The starting design is a 74-residue minibinder that lays its first and third helices against a nicotinamidase from Weissella.

Target sequence: MPKKMLILIDFQNDFIDGSLGTPEAQQIIPAVLKKLSEYSKDERIATMDTHGENYLSTQEGKYLPVIHTQYKSHGWEIYPAAQVGFKYIIEKSTFGSIELAQLLLNEKVEEVELIGLDSDICVISNAILIKNIAPEIKVMVSAHATAGTTPQKHENVLEVLKTLQVDIID

Starting design: GPTPEEEAEDKRRFNRALALFARLLQDPGGPNAAEEEREFFRLLRALADNPRYAEAVREMYDIYEETVPAKRAQ

The predicted pose of the binder on its target:
């Protein structure tokens, strides 16, 4: 059986029902919980968007002047029902994580399934990084366990992901 | 419409339902699973007529019925 990992991307209170919460993020909660239950703790990785007090002075903060996922805040925590145990938790202050892609390569992971938020920002950013850093990994995105910043952007990014040879499942 | 107290109570019910859902999906044969299952469905019934949660309640019910009996048979 191929070594397969589930990656829960930025499934944190601020992106679900906090400062950047959306109905679309809330709608995927049952599907996310189902996916988490299909993998063991040793097959699960989470990423956490993590910002400090200087957020508003960063490039990201200038484009999106909404403080969110401040380290150790309630908004930064993984959504409570999704706190099911992970082999690795990777903090990042960028849309994608080079550390995540490097970890997958170093662990000789063969397949990854990406779920979480947001499909049109952090999900596609990590898919692109994985495709470039570890090109032999099969990348899958669950359509129903991801959500974008709008429904239209979600549908658009799924088509872009297919062009990048990412399998869209569910 | 609903009062702030009613909305707060339904939010607590929903959060509790999600927590039980996650636990039952992870460990459907655990020592508290029968009790947790009864409470889970009681919470879903209490939320079923609230338009804010109706879609999520339906989805949790469908996922549970597709998943948990099969996992218990393992």
């Amino acid at each position: 059986m191929p070594k397969k990992m589930l990656i829960l991307i930025d499934f944190q209170n601020d992106f679900i029902d906090g400062s950047l919460g959306t109905p679309e993020a809330q709608q995927i909660i049952p599907a996310v919980l189902k996916k988490l239950s299909e993998y063991s703790k040793d097959e699960r990785i989470a990423t956490m968007d993590t910002h400090g007090e200087n957020y508003l002075s960063t490039q990201e903060g200038k484009y999106l002047p909404v403080i969110h996922t401040q380290y150790k805040s309630h908004g930064w925590e993984i959504y409570p029902a999704a706190q099911v145990g992970f082999k690795y938790i990777i903090e990042k202050s960028t849309f994608g994580s080079i550390e995540l892609a490097q970890l997958l390569l170093n662990e000789k992971v063969e397949e990854v399934e990406l779920i979480g938020l947001d499909s049109d920002i952090c999900v596609i950013s990590n898919a692109i990084l994985i495709k470039n850093i570890a090109p032999e990994i099969k990348v899958m995105v669950s359509a129903h366990a991801t959500a974008g910043t709008t429904p239209q952007k979600h549908e658009n990014v799924l088509e872009v992901l297919k062009t990048l040879q990412v399998d869209i499942i569910d | 419409g609903p009062t702030p107290e009613e909305e707060a109570e339904d939010k607590r019910r929903f959060n509790r339902a999600l927590a039980l859902f996650a636990r039952l999906l992870q460990d459907p044969g655990g020592p508290n699973a029968a009790e947790e299952e009864r409470e889970f469905f009681r919470l879903l019934r209490a939320l079923a007529d609230n338009p804010r949660y109706a879609e999520a309640v339906r989805e949790m019910y469908d996922i549970y019925e597709e998943t948990v009996p099969a996992k218990r048979a393992q």

On the binder's first helix, Leu18, Phe21, Ala22 and Leu25 cover a largely nonpolar patch formed by target Ile29, Pro30, Leu33, Tyr79 and Ala81. On its third, Glu59, Met60 and Ile63 gather around target Pro30. All structures and binding effects here are computed, not measured. Mutated positions always belong to the binder.

## Positions 15, 18 and 56

Swap in aspartate for Asn15, glutamine for Leu18 and isoleucine for Ala56, and predicted binding strengthens. Ile56 rests against target Gln27, Ile29 and Pro30, where alanine only grazed Pro30. Gln18 gives up target Ile29 but hydrogen-bonds to Tyr79, while Asp15 makes no lasting contact. The added nonpolar bulk at 56 plausibly helps, though no mutation is isolated. This variant becomes the working design.

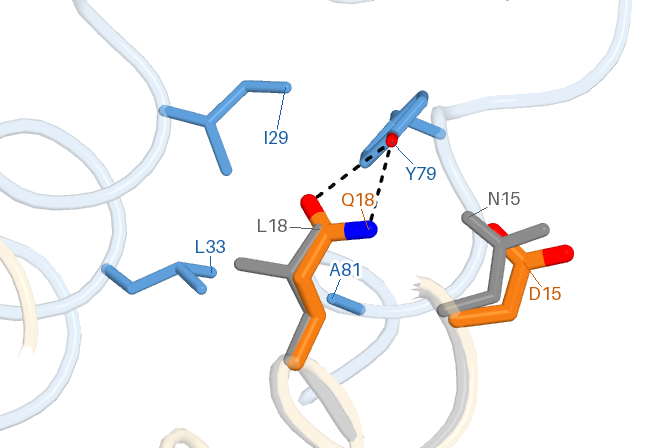
Glutamine replaces Leu18 and aspartate replaces Asn15 near target Ile29 and Tyr79, with old side chains gray, new ones orange and target residues blue. Throughout, dashed lines are the polar contacts of just the one model drawn; the text goes by what most predictions agree on, which may be fewer bonds.

## Positions 18 and 55

With phenylalanine in place of Gln18 and glycine in place of Glu55, predicted affinity falls behind the working design's. The ring spreads over target Ile29, Pro30, Leu33 and Tyr79 but cannot keep the hydrogen bond. Glycine loses contact with target Gln27 and may also loosen the helix.

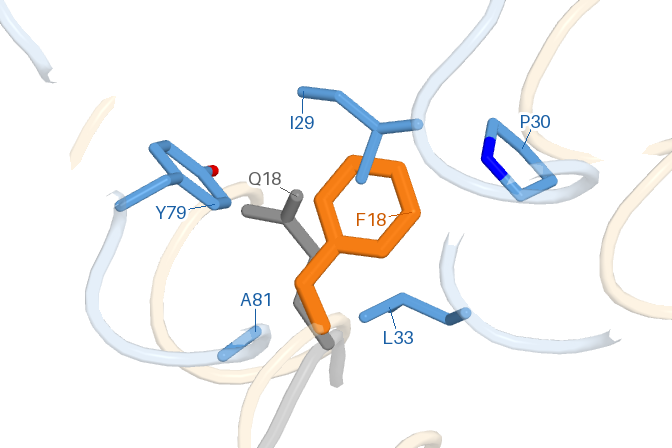
Phenylalanine replaces Gln18 beside target Ile29, Pro30, Leu33 and Tyr79.

## Positions 11 and 18

Asparagine in place of Lys11, together with tryptophan in place of Gln18, greatly weakens predicted binding. The binder finds no reliable placement, so its contacts cannot explain the loss. Tryptophan may be too large here.

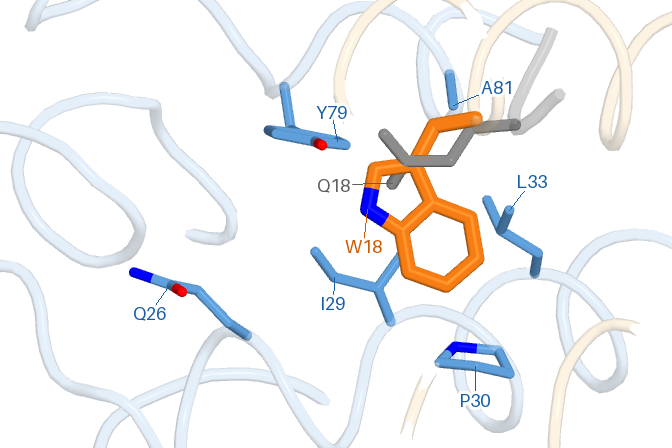
Tryptophan replaces Gln18 near target Ile29, Leu33 and Tyr79.

## Positions 26 and 63

With alanine in place of Gln26 and valine in place of Ile63, the modelled binder holds much less tightly. Alanine cannot reach target Ser37 and Val84 as glutamine did. Valine keeps target Lys34 but loses Pro30, as does binder Met60. Shortening both side chains probably leaves gaps.

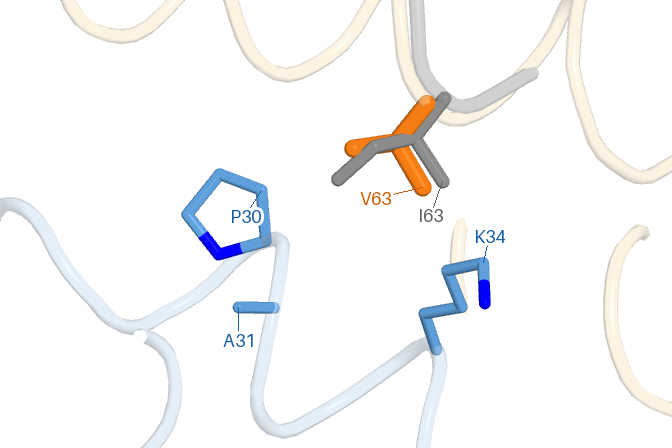
Valine replaces Ile63 near target Pro30 and Lys34.

## Positions 18 and 19

In this model, leucine in place of both Gln18 and Ala19 improves binding. Leu18 trades the hydrogen bond to target Tyr79 for renewed contact with Ile29, and Leu19 reaches target Pro80 and Ala81, which alanine did not. Binder Lys11 also forms a salt bridge with target Asp17. Wider nonpolar coverage is a likely reason, and both leucines enter the working design.

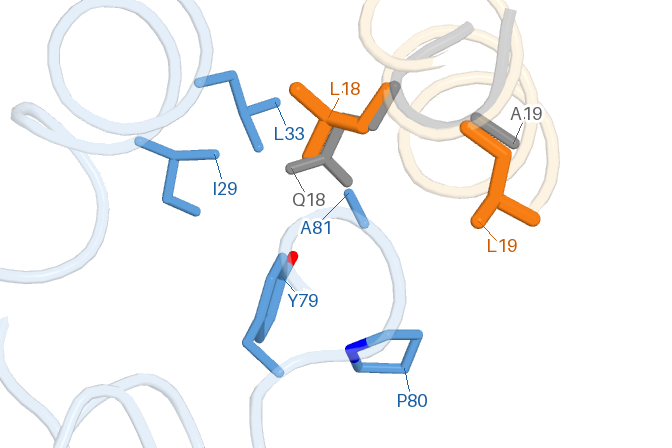
Leucines replace Gln18 and Ala19 beside target Ile29, Tyr79, Pro80 and Ala81.

## Positions 18, 19 and 26

Checked computationally, phenylalanine in place of Leu18, isoleucine in place of Leu19 and asparagine in place of Gln26 look like a downgrade. Phe18 again touches more of the target, but Ile19 loses target Pro80, and Asn26 exchanges target Val84 for a hydrogen bond to Arg44. The new contacts apparently do not repay the lost ones.

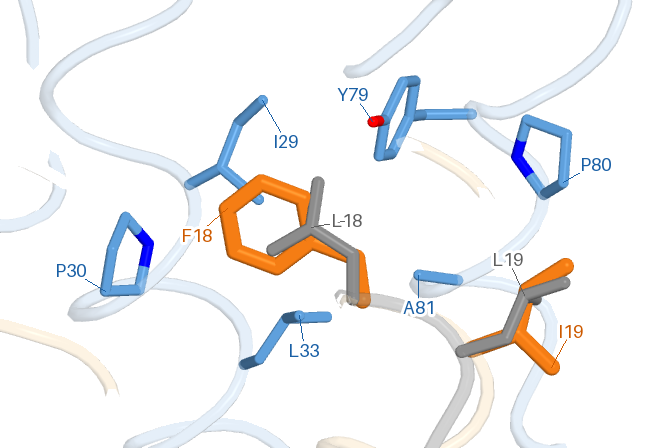
Phenylalanine replaces Leu18 and isoleucine replaces Leu19 near target Leu33, Tyr79, Pro80 and Ala81.

## Positions 14 and 26

Swap in tyrosine for Phe14 and methionine for Gln26, and predicted binding stays about level. Either ring only brushes the target. Methionine lies against target Ser37 and Val84 just as glutamine does, suggesting that reach matters more here than polarity. Neither mutation is kept.

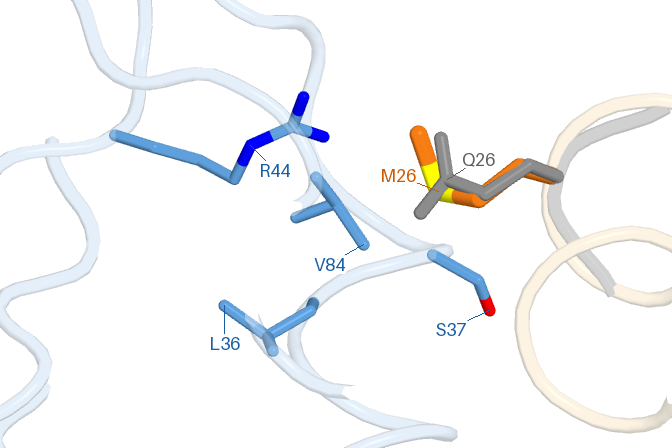
Methionine replaces Gln26 beside target Ser37 and Val84.

## Positions 18 and 56

With tryptophan in place of Leu18 and tyrosine in place of Ile56, computed affinity comes out far behind. Trp18 gains target Pro30 and Leu33 but leaves Tyr79, while Tyr56 moves from target Gln27 and Pro30 to Gln26. The salt bridge from binder Lys11 disappears too, as though the large rings shift the binder.

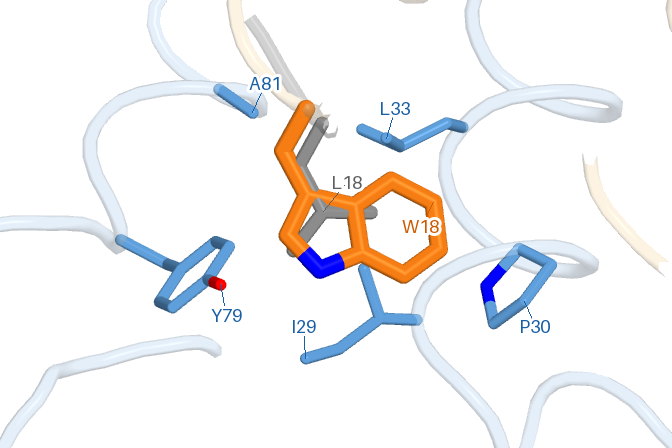
Tryptophan replaces Leu18 among target Ile29, Pro30, Leu33 and Tyr79.

## Positions 21, 55 and 66

Arginine in place of Phe21, lysine in place of Glu55 and aspartate in place of Glu66 sharply weaken predicted binding. No dependable arrangement emerges. The glutamates only skimmed the target, whereas Phe21 covered target Pro30 and Leu33, so a charge on that nonpolar surface is the likeliest cause.

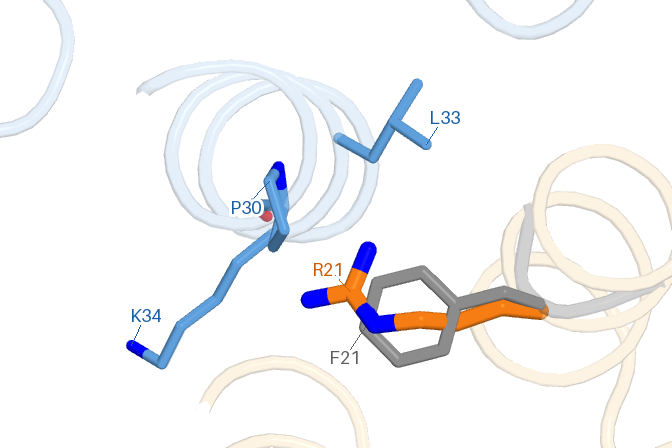
Arginine replaces Phe21 near target Pro30 and Leu33, with the variant laid onto the working design's pose.

## Positions 56 and 59

With glutamine in place of Ile56 and tyrosine in place of Glu59, the modelled binder attaches far less tightly. Gln56 keeps isoleucine's neighbors and hydrogen-bonds to the backbone of target Gln26, while Tyr59 extends from target Pro30 to Ala31. However, binder Leu19 and Leu25 lose their contacts, suggesting that local gains unseat the first helix.

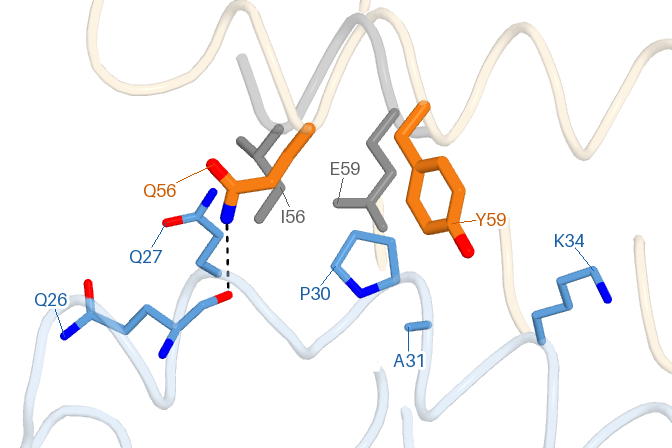
Glutamine replaces Ile56 and tyrosine replaces Glu59 along target Gln26, Gln27, Pro30 and Ala31.

## Positions 25 and 26

In this model, tyrosine in place of Leu25 and tryptophan in place of Gln26 leave the binder much worse at binding. Its position becomes uncertain. The old side chains met target Leu33, Ser37 and Val84, where adjacent rings may not fit.

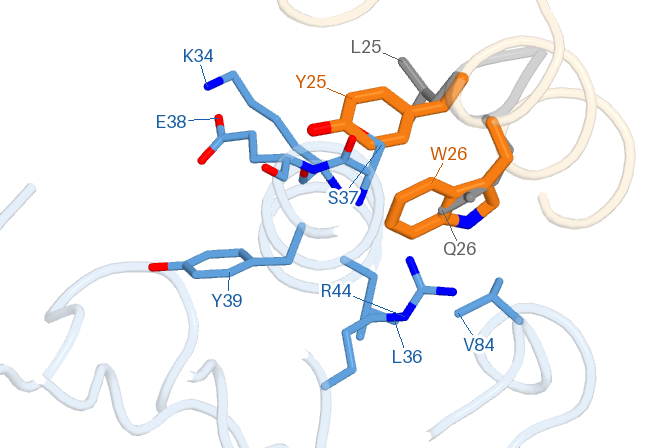
Tyrosine replaces Leu25 and tryptophan replaces Gln26 near target Ser37 and Val84, overlaid on the working design's pose.

## Positions 19 and 59

Phenylalanine in place of both Leu19 and Glu59 computes as a step down. Phe59 adds target Ala31, but Phe19 loses leucine's hold on target Pro80 and Ala81. Binder Ala22 and Gln26 also slip from target Ala81 and Val84, so this edge may be lifting.

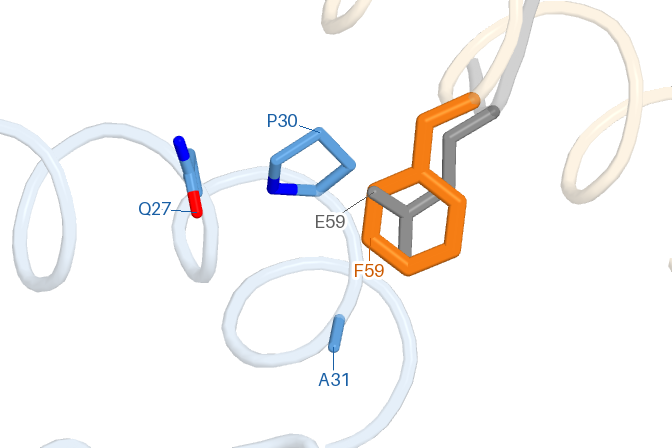
Phenylalanine replaces Glu59 beside target Pro30 and Ala31.

## Positions 21 and 67

Swap in leucine for Phe21 and valine for Thr67, and the predicted result is a stronger binder. Valine settles against target Lys34, which threonine only grazed, plausibly favoring the lysine's hydrocarbon stem. Leu21 has less contact than the ring had, and Leu19 loosens, but binder Phe14 now meets target Ile29 and binder Asp15 hydrogen-bonds to target Tyr79. The first helix may be reseating. Both mutations join the working design.

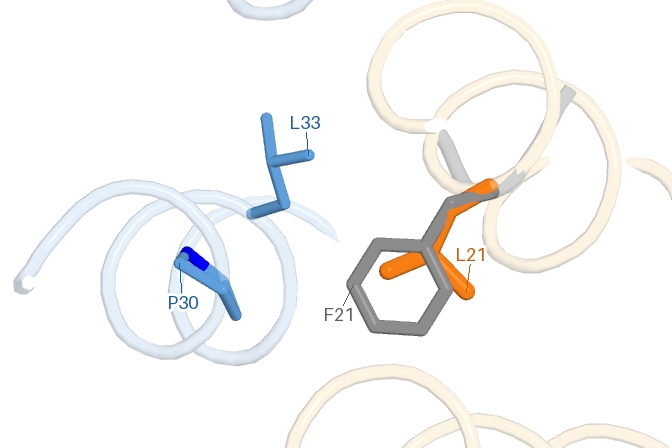
Leucine replaces Phe21 near target Pro30 and Leu33.

## Positions 22 and 52

With isoleucine in place of Ala22 and lysine in place of Arg52, predicted affinity trails by a wide margin. No trustworthy pose results. Arg52 hardly reached the target, whereas Ala22 nestled against target Leu33 and Ala81, so crowding at 22 seems the likelier explanation.

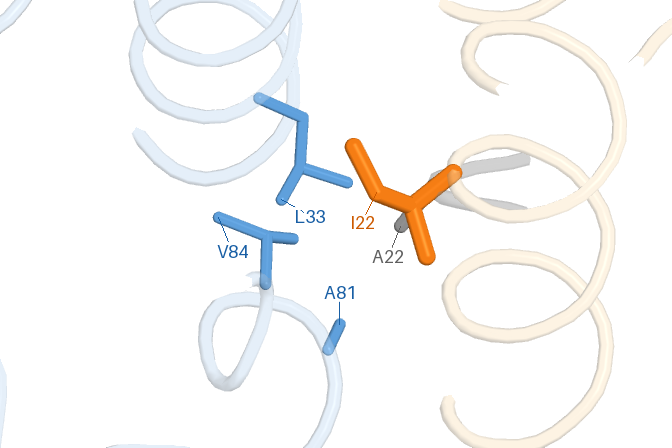
Isoleucine replaces Ala22 near target Leu33, Ala81 and Val84.

## Positions 59 and 67

Tryptophan in place of Glu59, with aspartate in place of Val67, weakens predicted binding. Trp59 adds target Ala31, like the earlier rings. Asp67 trades packing against target Lys34 for a salt bridge with it, but also lies near target Glu38, whose like charge may offset the attraction.

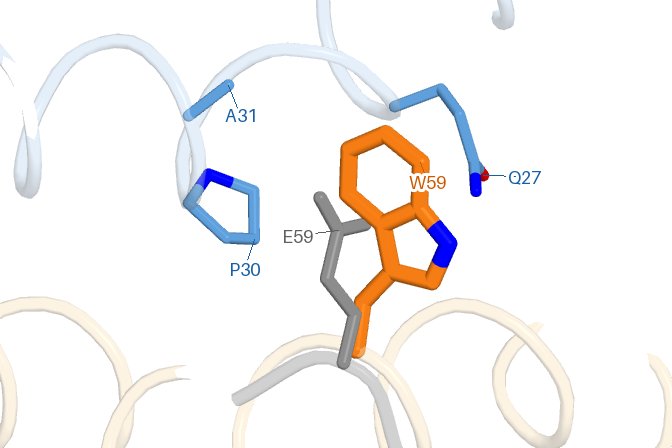
Tryptophan replaces Glu59 beside target Pro30 and Ala31.

## Positions 14, 19 and 63

With glycine in place of Phe14, phenylalanine in place of Leu19 and tryptophan in place of Ile63, the modelled binder grips much less tightly. Glycine abandons target Ile29 and may destabilize the helix. Phe19 meets target Ala81, while Trp63 keeps isoleucine's partners, target Pro30 and Lys34, gaining none for its bulk.

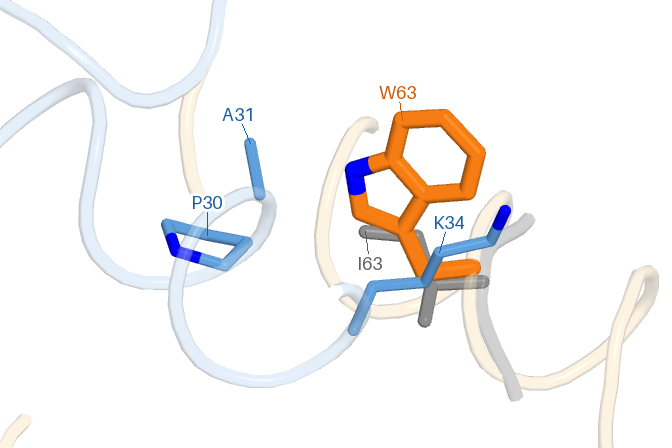
Tryptophan replaces Ile63 against target Pro30 and Lys34.

## Positions 11, 19 and 22

In this model, phenylalanine in place of Lys11, valine in place of Leu19 and tryptophan in place of Ala22 make binding much poorer. The salt bridge to target Asp17 is lost, and Val19 has no lasting contact. Trp22 lies against target Leu36, Ser37 and Val84 instead of Leu33 and Ala81, again suggesting little room in alanine's niche.

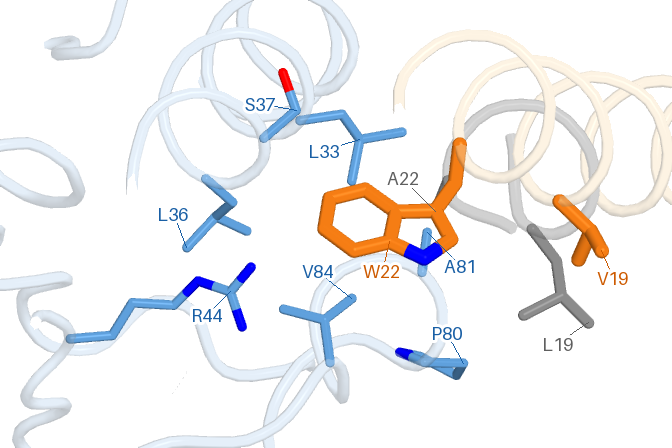
Tryptophan replaces Ala22 and valine replaces Leu19 near target Leu33, Leu36, Ala81 and Val84.

## What the target asks of a binder

The best design carries Asp15, Leu19, Leu21, Ile56 and Val67, with Leu18 restored. It is predicted to bind far better than the start, through a confidently modelled interface.

Final design: GPTPEEEAEDKRRFDRALLLLARLLQDPGGPNAAEEEREFFRLLRALADNPRYAEIVREMYDIYEEVVPAKRAQ

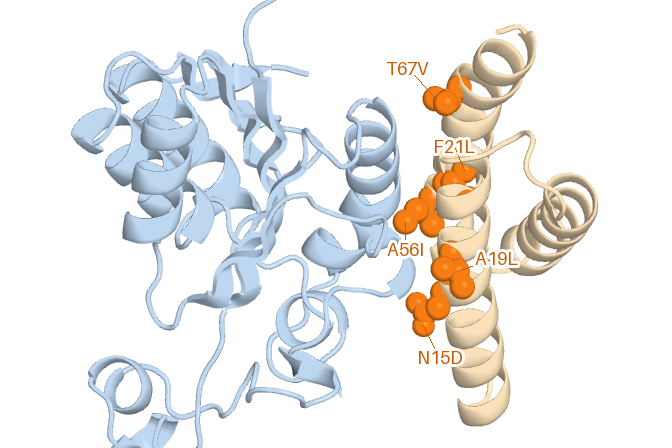
The final complex shows the target in pale blue, the binder in pale orange and side chains that differ from the start as orange spheres.

Since mutations always came in groups, individual preferences remain inferences. The predictions favor medium-sized aliphatic side chains over target Ile29, Pro30, Leu33 and Lys34: binder Leu18, Leu25, Ile56, Met60, Ile63 and Val67, with leucines alongside at 19 and 21. They favor a small residue at binder position 22 and a long, slender one, glutamine or methionine, at 26. Binder Phe14 covers target Ile29.

Polar contacts finish the rim, pairing binder Lys11 with target Asp17, binder Asp15 with target Tyr79, binder Glu66 with target Lys34, and binder Lys71 with the backbone of target Ser37.

The predictions disfavor aromatic rings at binder positions 18, 19 and 59, bulk at 22, charge at 21 or 67, and glycine in the contacting helices. Extra contact from one side chain often accompanies losses elsewhere, so the favored residues are those that let both helices stay seated.